Student: How can a helical minibinder cover a greasy patch bordered by charged side chains? That is the problem posed by this site on a bacterial response regulatory domain-containing protein.

The target is: MNMHTHRKNKPVSILLVEDDDGDAKAVQRAFSAARINNPMIRLTNGARALEYLRQETEAVPPRRYILLVDVNMPLMDGHELVAKLRETPELKRSIVFMLTTSSDRCDIDTAYDNQVAGYILKQTAGRDFLKLMEMLGGFWRLVEVPEIIAKSGHI

The starting binder is: SKGLYQIEILEVVRGFLEFAKAVSFPWAKSAILHLIMLFKEILKEAGTPEANRMYEAVSELQKKVKKVKNKKELVKALEEFIKEGE

Co-folded model of the target and the binder:
């Protein structure tokens, strides 16, 4: 039994893709200050995040997750990671928020063109995450409707 | 009576409404448009008569949201969608 089996009724997991230890700690502190207890799994770069989500490691990805992705990472930056996710059929619906240190990145056209849900500041990520979770409450049930209908109508 | 897709989409759009009131307009518009795109894909894949009707309703909402220019217009578009679906 892996640790993910015990999470079937738990809130959304946070997959933090961040190569800088200081920035990762800053995000963790922002979440702690906001009293967020969602599980957080840190992935140190885009390539490892992709391997993890494609189930190319021993760990099994959580069923429900949001990606928080640093824009600036070496080798595979945040936008390259998003492009790879959108190319992969089982991952193309992943909800991604880009993490930045600049408030100037809140641009509707930029987020839409890059197929991300938005840009959030690392410093306020905890408060922004709470607002996102309130918005996403019904979304997770909507994702499950096809499975619910299939089970009820199959018989 | 309402089907399961309609019930869940109304809940999602109620969440959009509270988000739109709570955050800056550009962020709200961007996030809402992105999520609309995602659940249109869910509805398209489902392909049932209810899912197709909801796909059309959500597409009309998407068009309205693309045109809004401020928070007040965004909130109004979301409220109208919710009212029509209740």

Tutor: It has to bury nonpolar surface while leaving charges paired or exposed to water, and it presents its first two helices for the job. Every structure and every effect on binding here comes from computation, not experiment. Each design is compared with the reference, the best version so far. Mutated residues are always the binder's, and the partners they touch are the target's.

Student: What does H34I do? His34, on helix 2, lies against the target's Gln115, Val116 and Ala117.

Tutor: The design is predicted to bind about as well as the start, which remains the reference. Its pose is uncertain, so there are no reliable contacts to explain why.

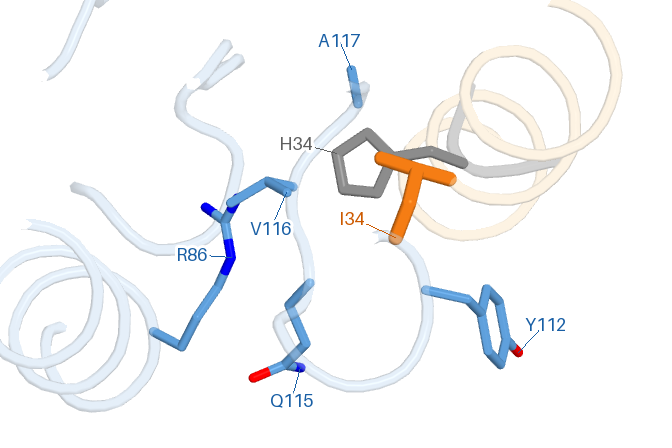
H34I near target Gln115, Val116 and Ala117, with the old side chain gray, the new one orange and target residues blue. These views use one predicted model apiece and draw its polar contacts as dashes; the description keeps to bonds found in a majority of the models.

Student: And E11D with V23I? Glu11 forms a salt bridge with Arg141, and Val23, in a loop, touches Lys131.

Tutor: Predicted binding is essentially unchanged. Asp11 keeps the bridge and Ile23 still meets Lys131, so these similar side chains probably do the same jobs.

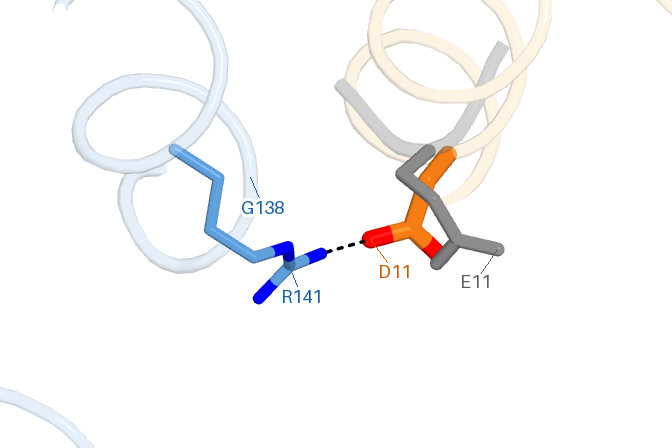
E11D beside target Gly138 and Arg141.

Student: What about Y5L and E8D on helix 1? Tyr5 covers Leu142, Val145, Pro146 and Ile149, while Glu8 pairs with Arg141 and touches Leu142 and Val145.

Tutor: This is expected to be neither a stronger nor a weaker binder. Yet Leu5 retains only Val145, and Asp8 merely grazes Arg141. The contacts don't explain that tolerance.

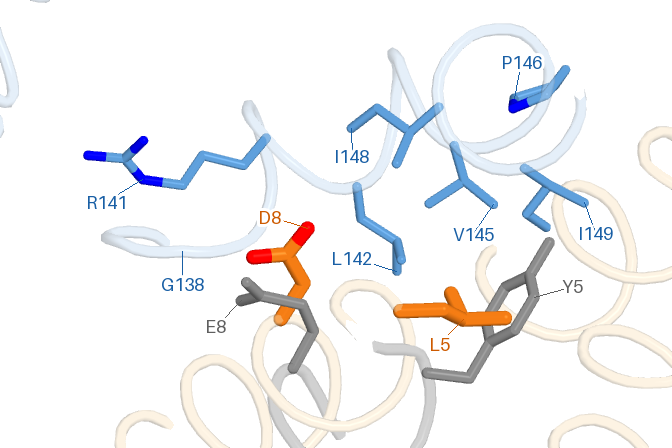
Y5L and E8D with target Arg141, Leu142, Val145 and Pro146.

Student: How do V12I and E45K fare? Val12 rests on Gly138, and Glu45 bridges to Arg93.

Tutor: The design is predicted to bind much like the reference. Ile12 adds Phe139 and Leu142, while Lys45 puts a positive charge near Arg93. A gain may cancel a loss, or both may matter little.

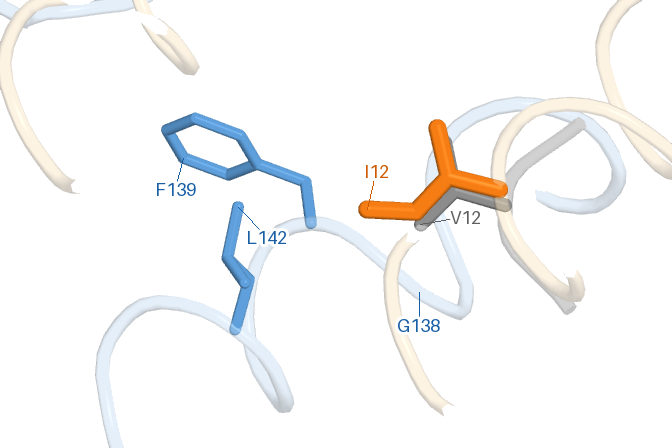
V12I against target Gly138, Phe139 and Leu142.

Student: Suppose E8V and H34V come together, replacing the glutamate paired with Arg141 and the histidine beside Gln115, Val116 and Ala117?

Tutor: An equally strong binder is expected. Val8 touches Arg141 and Leu142, and Val34 trades Gln115 for Ala111 and Tyr112. Nonpolar contact may make up for the missing salt bridge.

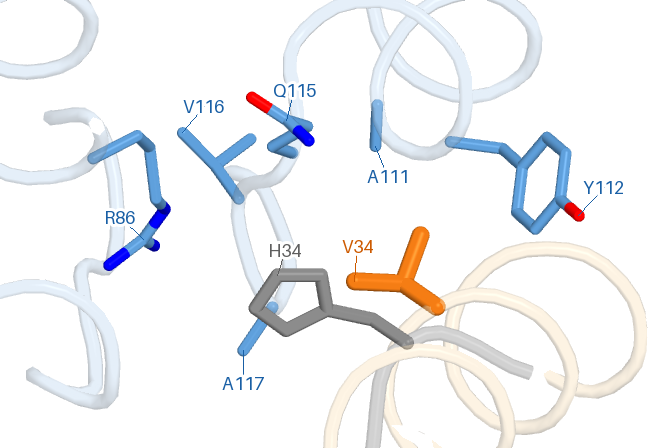
H34V among target Ala111, Tyr112, Val116 and Ala117.

Student: What of F16V with F19M? Both rings lie on Met135, and Phe19 also reaches Lys131 and Leu132.

Tutor: The prediction hardly moves. Both replacements touch only Met135, which suggests that covering it doesn't require aromatic rings.

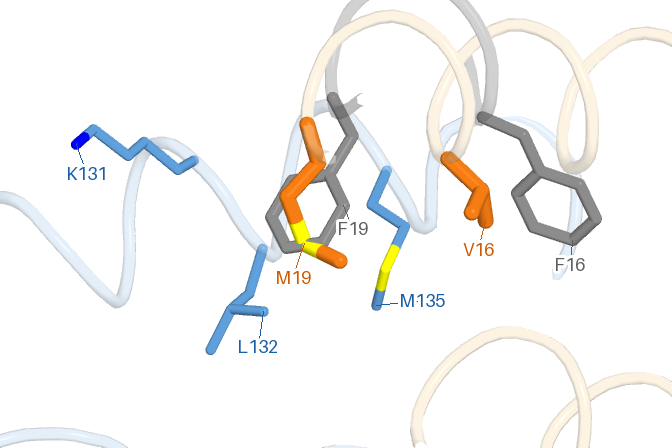
F16V and F19M facing target Lys131, Leu132 and Met135.

Student: And L35I with E41D, on helix 2? Leu35 contacts Ile95, Met135 and Leu136, while Glu41 only brushes Lys92 and Arg93.

Tutor: This design is predicted to bind better and becomes the reference. Asp41 forms a salt bridge with Arg93, Ile35 keeps just Leu136, and the binder's His34 gains a hydrogen bond to the backbone of target Asn114. The new charge pair is a plausible cause, but neither mutation appears alone.

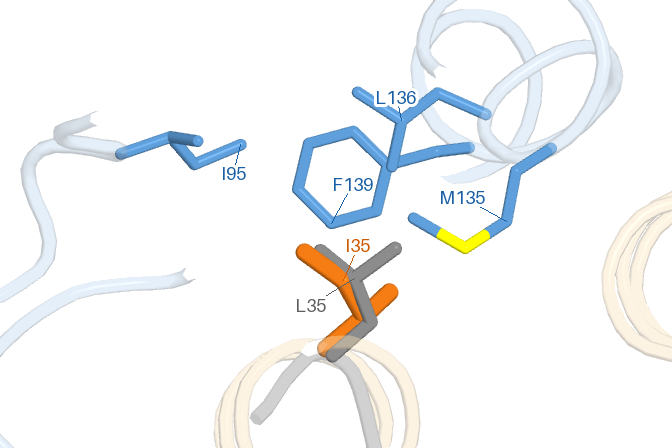
L35I with target Ile95, Met135, Leu136 and Phe139.

Student: What does E8L do by itself? Glu8 now touches Leu142 and bridges to Arg141.

Tutor: It leaves predicted binding about level. Leu8 lies against both residues, so nonpolar contact seems able to stand in for charge here.

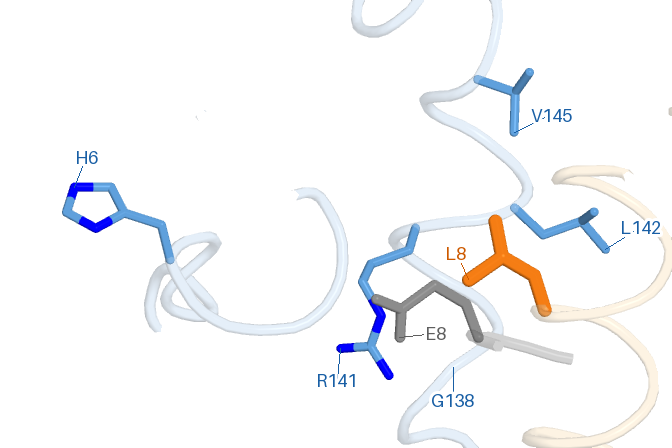
E8L beside target Arg141 and Leu142.

Student: How about I42T, where isoleucine meets Phe139 and Val143?

Tutor: The result is expected to be a comparable binder. Thr42 holds on to Val143 alone, and the bridge from binder Glu11 to Arg141 disappears. A smaller branched residue apparently suffices.

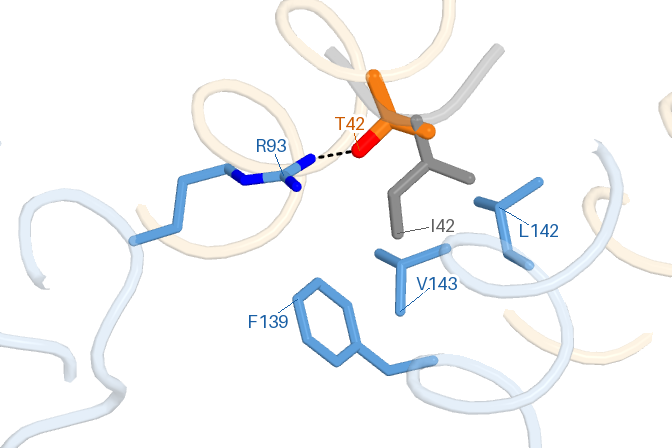
I42T near target Phe139, Leu142 and Val143.

Student: And L38M with I42W? Leu38 sits against Arg93, Ile95 and Phe139, and Ile42 against Phe139 and Val143.

Tutor: That design is predicted to bind worse and is set aside. Its placement on the target is unreliable. Tryptophan could be too bulky here, but that is a guess, and methionine may contribute.

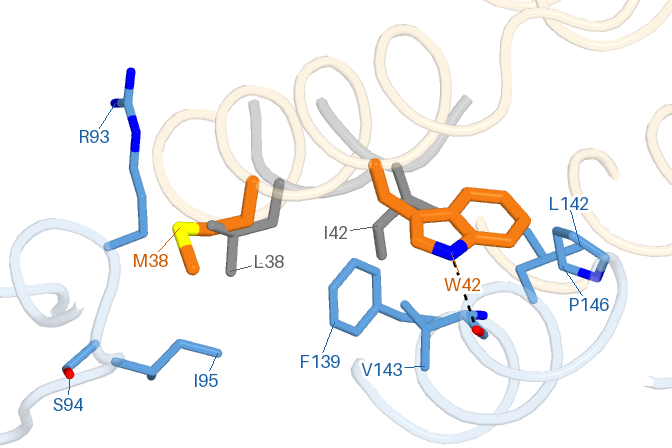
L38M and I42W with target Arg93, Ile95, Phe139 and Val143.

Student: What happens with F16L and D41E, given that Phe16 touches Met135 and Asp41 pairs with Arg93?

Tutor: No real difference in binding is predicted. Leu16 still meets Met135, and Glu41 now bridges to Arg93 too. Either acid seems to serve, which cautions against crediting the earlier gain to aspartate alone.

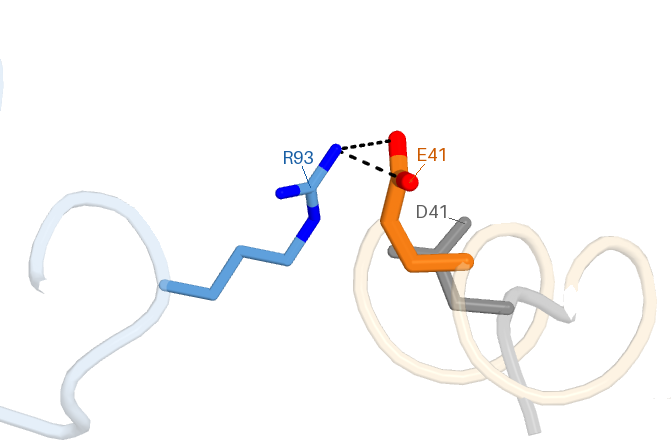
D41E beside target Arg93.

Student: What about F39T? That ring on helix 2 contacts Phe139 and Leu142.

Tutor: This is expected to be a far stronger binder, and it takes over as the reference. Thr39 touches only Leu142, but on helix 1, Glu8 gains Val145 and Val12 gains Leu142. Perhaps the ring crowds the interface, and a smaller residue lets the neighbouring helix settle against the target.

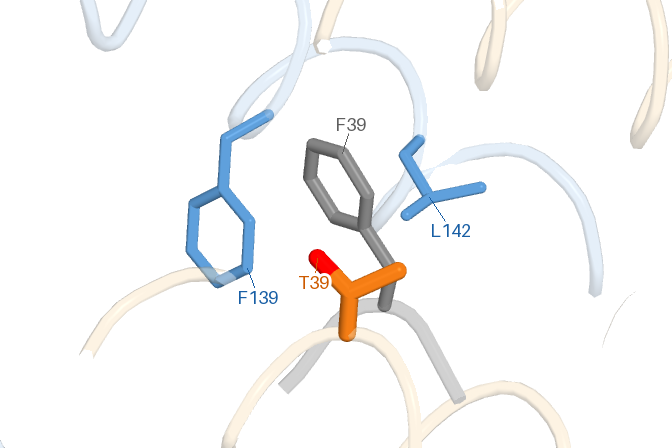
F39T facing target Phe139 and Leu142.

Student: And I9W with L38W? Ile9 touches Leu142, and Leu38 still meets Arg93, Ile95 and Phe139.

Tutor: The design is predicted to bind far worse, so the reference stands. Trp9 scarcely reaches Leu142. Trp38 keeps Ile95 and Phe139 and adds the target's Val12, Tyr65 and Ile66, while binder Glu11 loses its bridge to Arg141. The large rings probably disturb the fit, though the blame can't be divided.

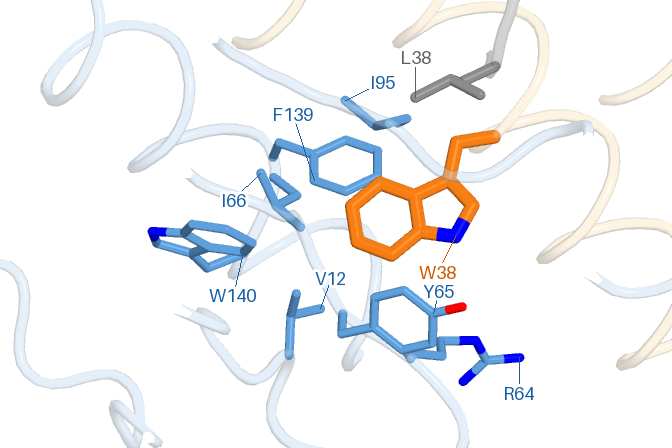
L38W among target Val12, Tyr65, Ile66, Ile95 and Phe139.

Student: What does Q62L do? Gln62, on helix 3, has no lasting contact with the target.

Tutor: Binding is predicted to stay about the same. Leu62 finds no steady partner either, presumably because it lies outside the binding face.

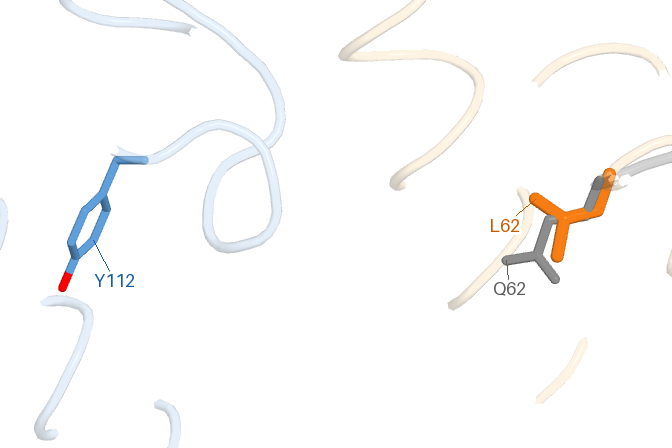
Q62L with target Tyr112.

Student: How do L4I and W27L fare? Leu4 touches Val145 and Ile148, and Trp27 now only skims Phe97, Tyr119 and Leu132.

Tutor: A stronger binder is expected, and both mutations enter the reference. Leu27 nestles against Phe97, Ile120 and Asp128, while Ile4 meets Met3 and Val145. The binder's Ala31 also gains Phe97, and its Glu8 hydrogen-bonds to His4. Leucine may fit where tryptophan cannot, but either mutation could be responsible.

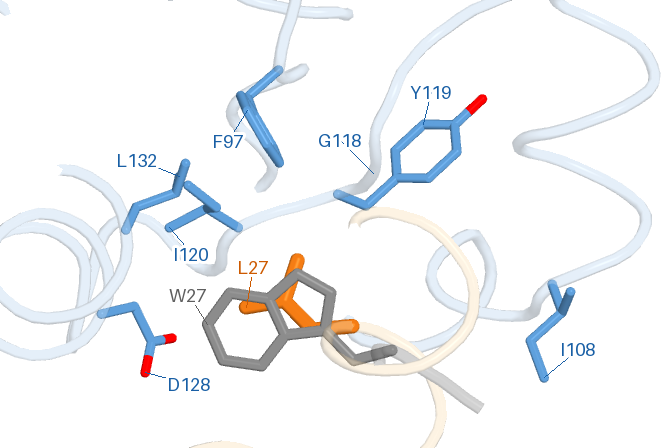
W27L among target Phe97, Tyr119, Ile120 and Asp128.

Student: And E8L with E45K? Glu8 now engages His4, bridges to Arg7 and Arg141, and touches Leu142. Glu45 pairs with Arg93.

Tutor: This design is predicted to bind about as well as the reference. Leu8 lies on Arg141 and Leu142, and Lys45 has no stable partner. Packing may again replace charge at position 8, and the bridge from position 45 looks dispensable.

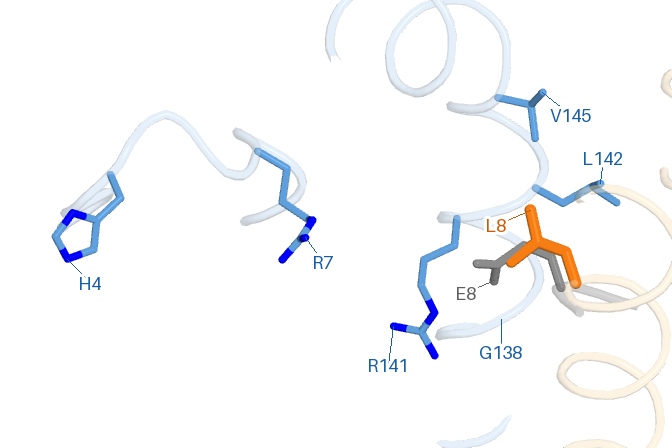
E8L near target His4, Arg7, Arg141 and Leu142.

Student: What of V12T with V23R? Val12 contacts Gly138 and Leu142, and Val23 rests on Lys131.

Tutor: It is expected to be a weaker binder and isn't kept. Thr12 hydrogen-bonds to the backbone of Gly138 and Phe139 but leaves Leu142. Arg23 bridges to Asp128 yet sits near the positive Arg127. Burying a hydroxyl, charge repulsion or both may outweigh the new bonds.

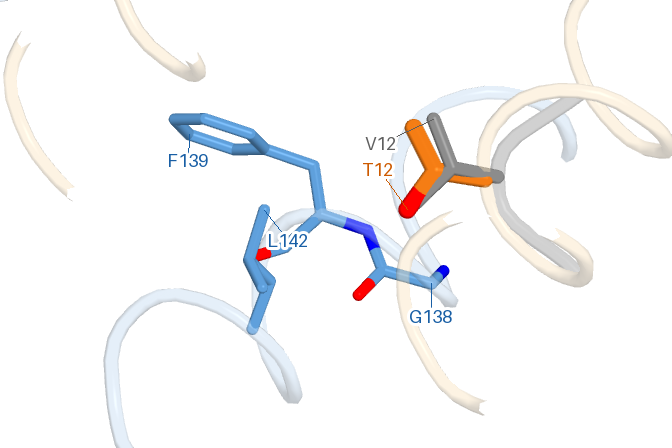
V12T against target Gly138, Phe139 and Leu142.

Student: And E8D alone, replacing the glutamate that reaches His4, Arg7, Arg141 and Leu142?

Tutor: The design is predicted to bind worse. Asp8 makes no lasting contact, binder Tyr5 and Ile9 both lose Leu142, and Tyr5 loses Val145 too. Aspartate probably offers neither glutamate's reach nor the greasy surface of leucine or valine. It is tolerated alongside Y5L in the starting binder, however, so the cost seems to depend on context.

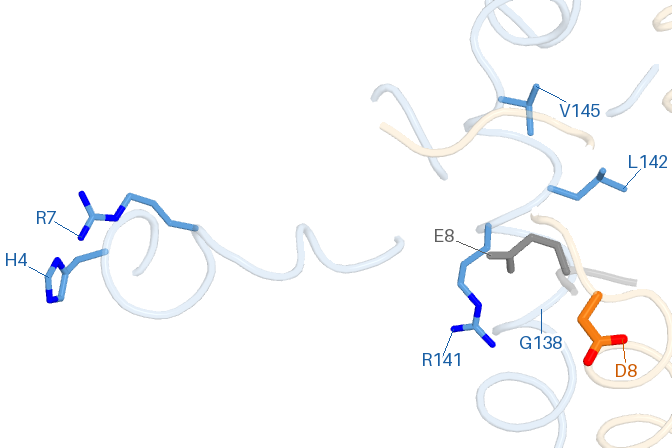
E8D with target His4, Arg7, Arg141 and Leu142.

Student: Which design is best overall?

Tutor: The one carrying L4I, W27L, L35I, F39T and E41D. It is predicted to bind far better than the start, and its interface is modelled with confidence.

Its sequence is: SKGIYQIEILEVVRGFLEFAKAVSFPLAKSAILHIIMLTKDILKEAGTPEANRMYEAVSELQKKVKKVKNKKELVKALEEFIKEGE

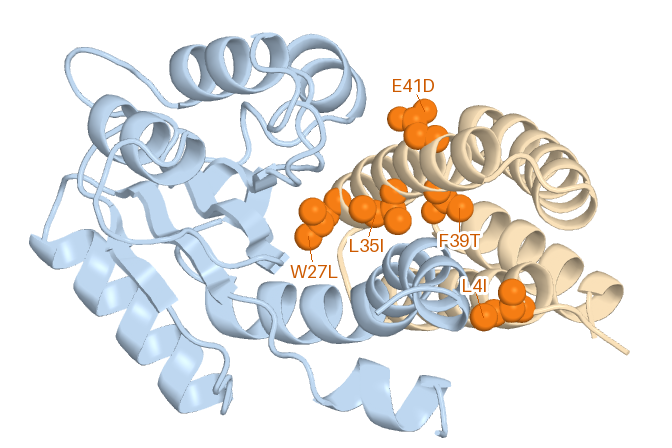
The final complex, with the target pale blue, the binder pale orange and side chains that differ from the start as orange spheres.

Student: So what does this target want from a binder?

Tutor: The predictions favor a nonpolar face of well-fitted side chains. On binder helix 1, Ile4, Tyr5, Ile9 and Val12 cover the target around Leu142 and Val145, while positions 16 and 19 cover Met135 and needn't be aromatic. On helix 2, Leu27 meets Phe97 and Ile120, Ala31 makes a backbone hydrogen bond with Ala117, and Ile35, Leu38 and Ile42 surround Phe139. The clearest single preference is for a small threonine over phenylalanine at binder position 39.

At the edges, the models suit an acid at position 41 facing Arg93, and glutamate or leucine at position 8. They disfavor aspartate at position 8 in the final setting. On the less certain evidence of paired mutations, they also argue against tryptophan at binder positions 9, 38 and 42, and against threonine at 12 combined with arginine at 23.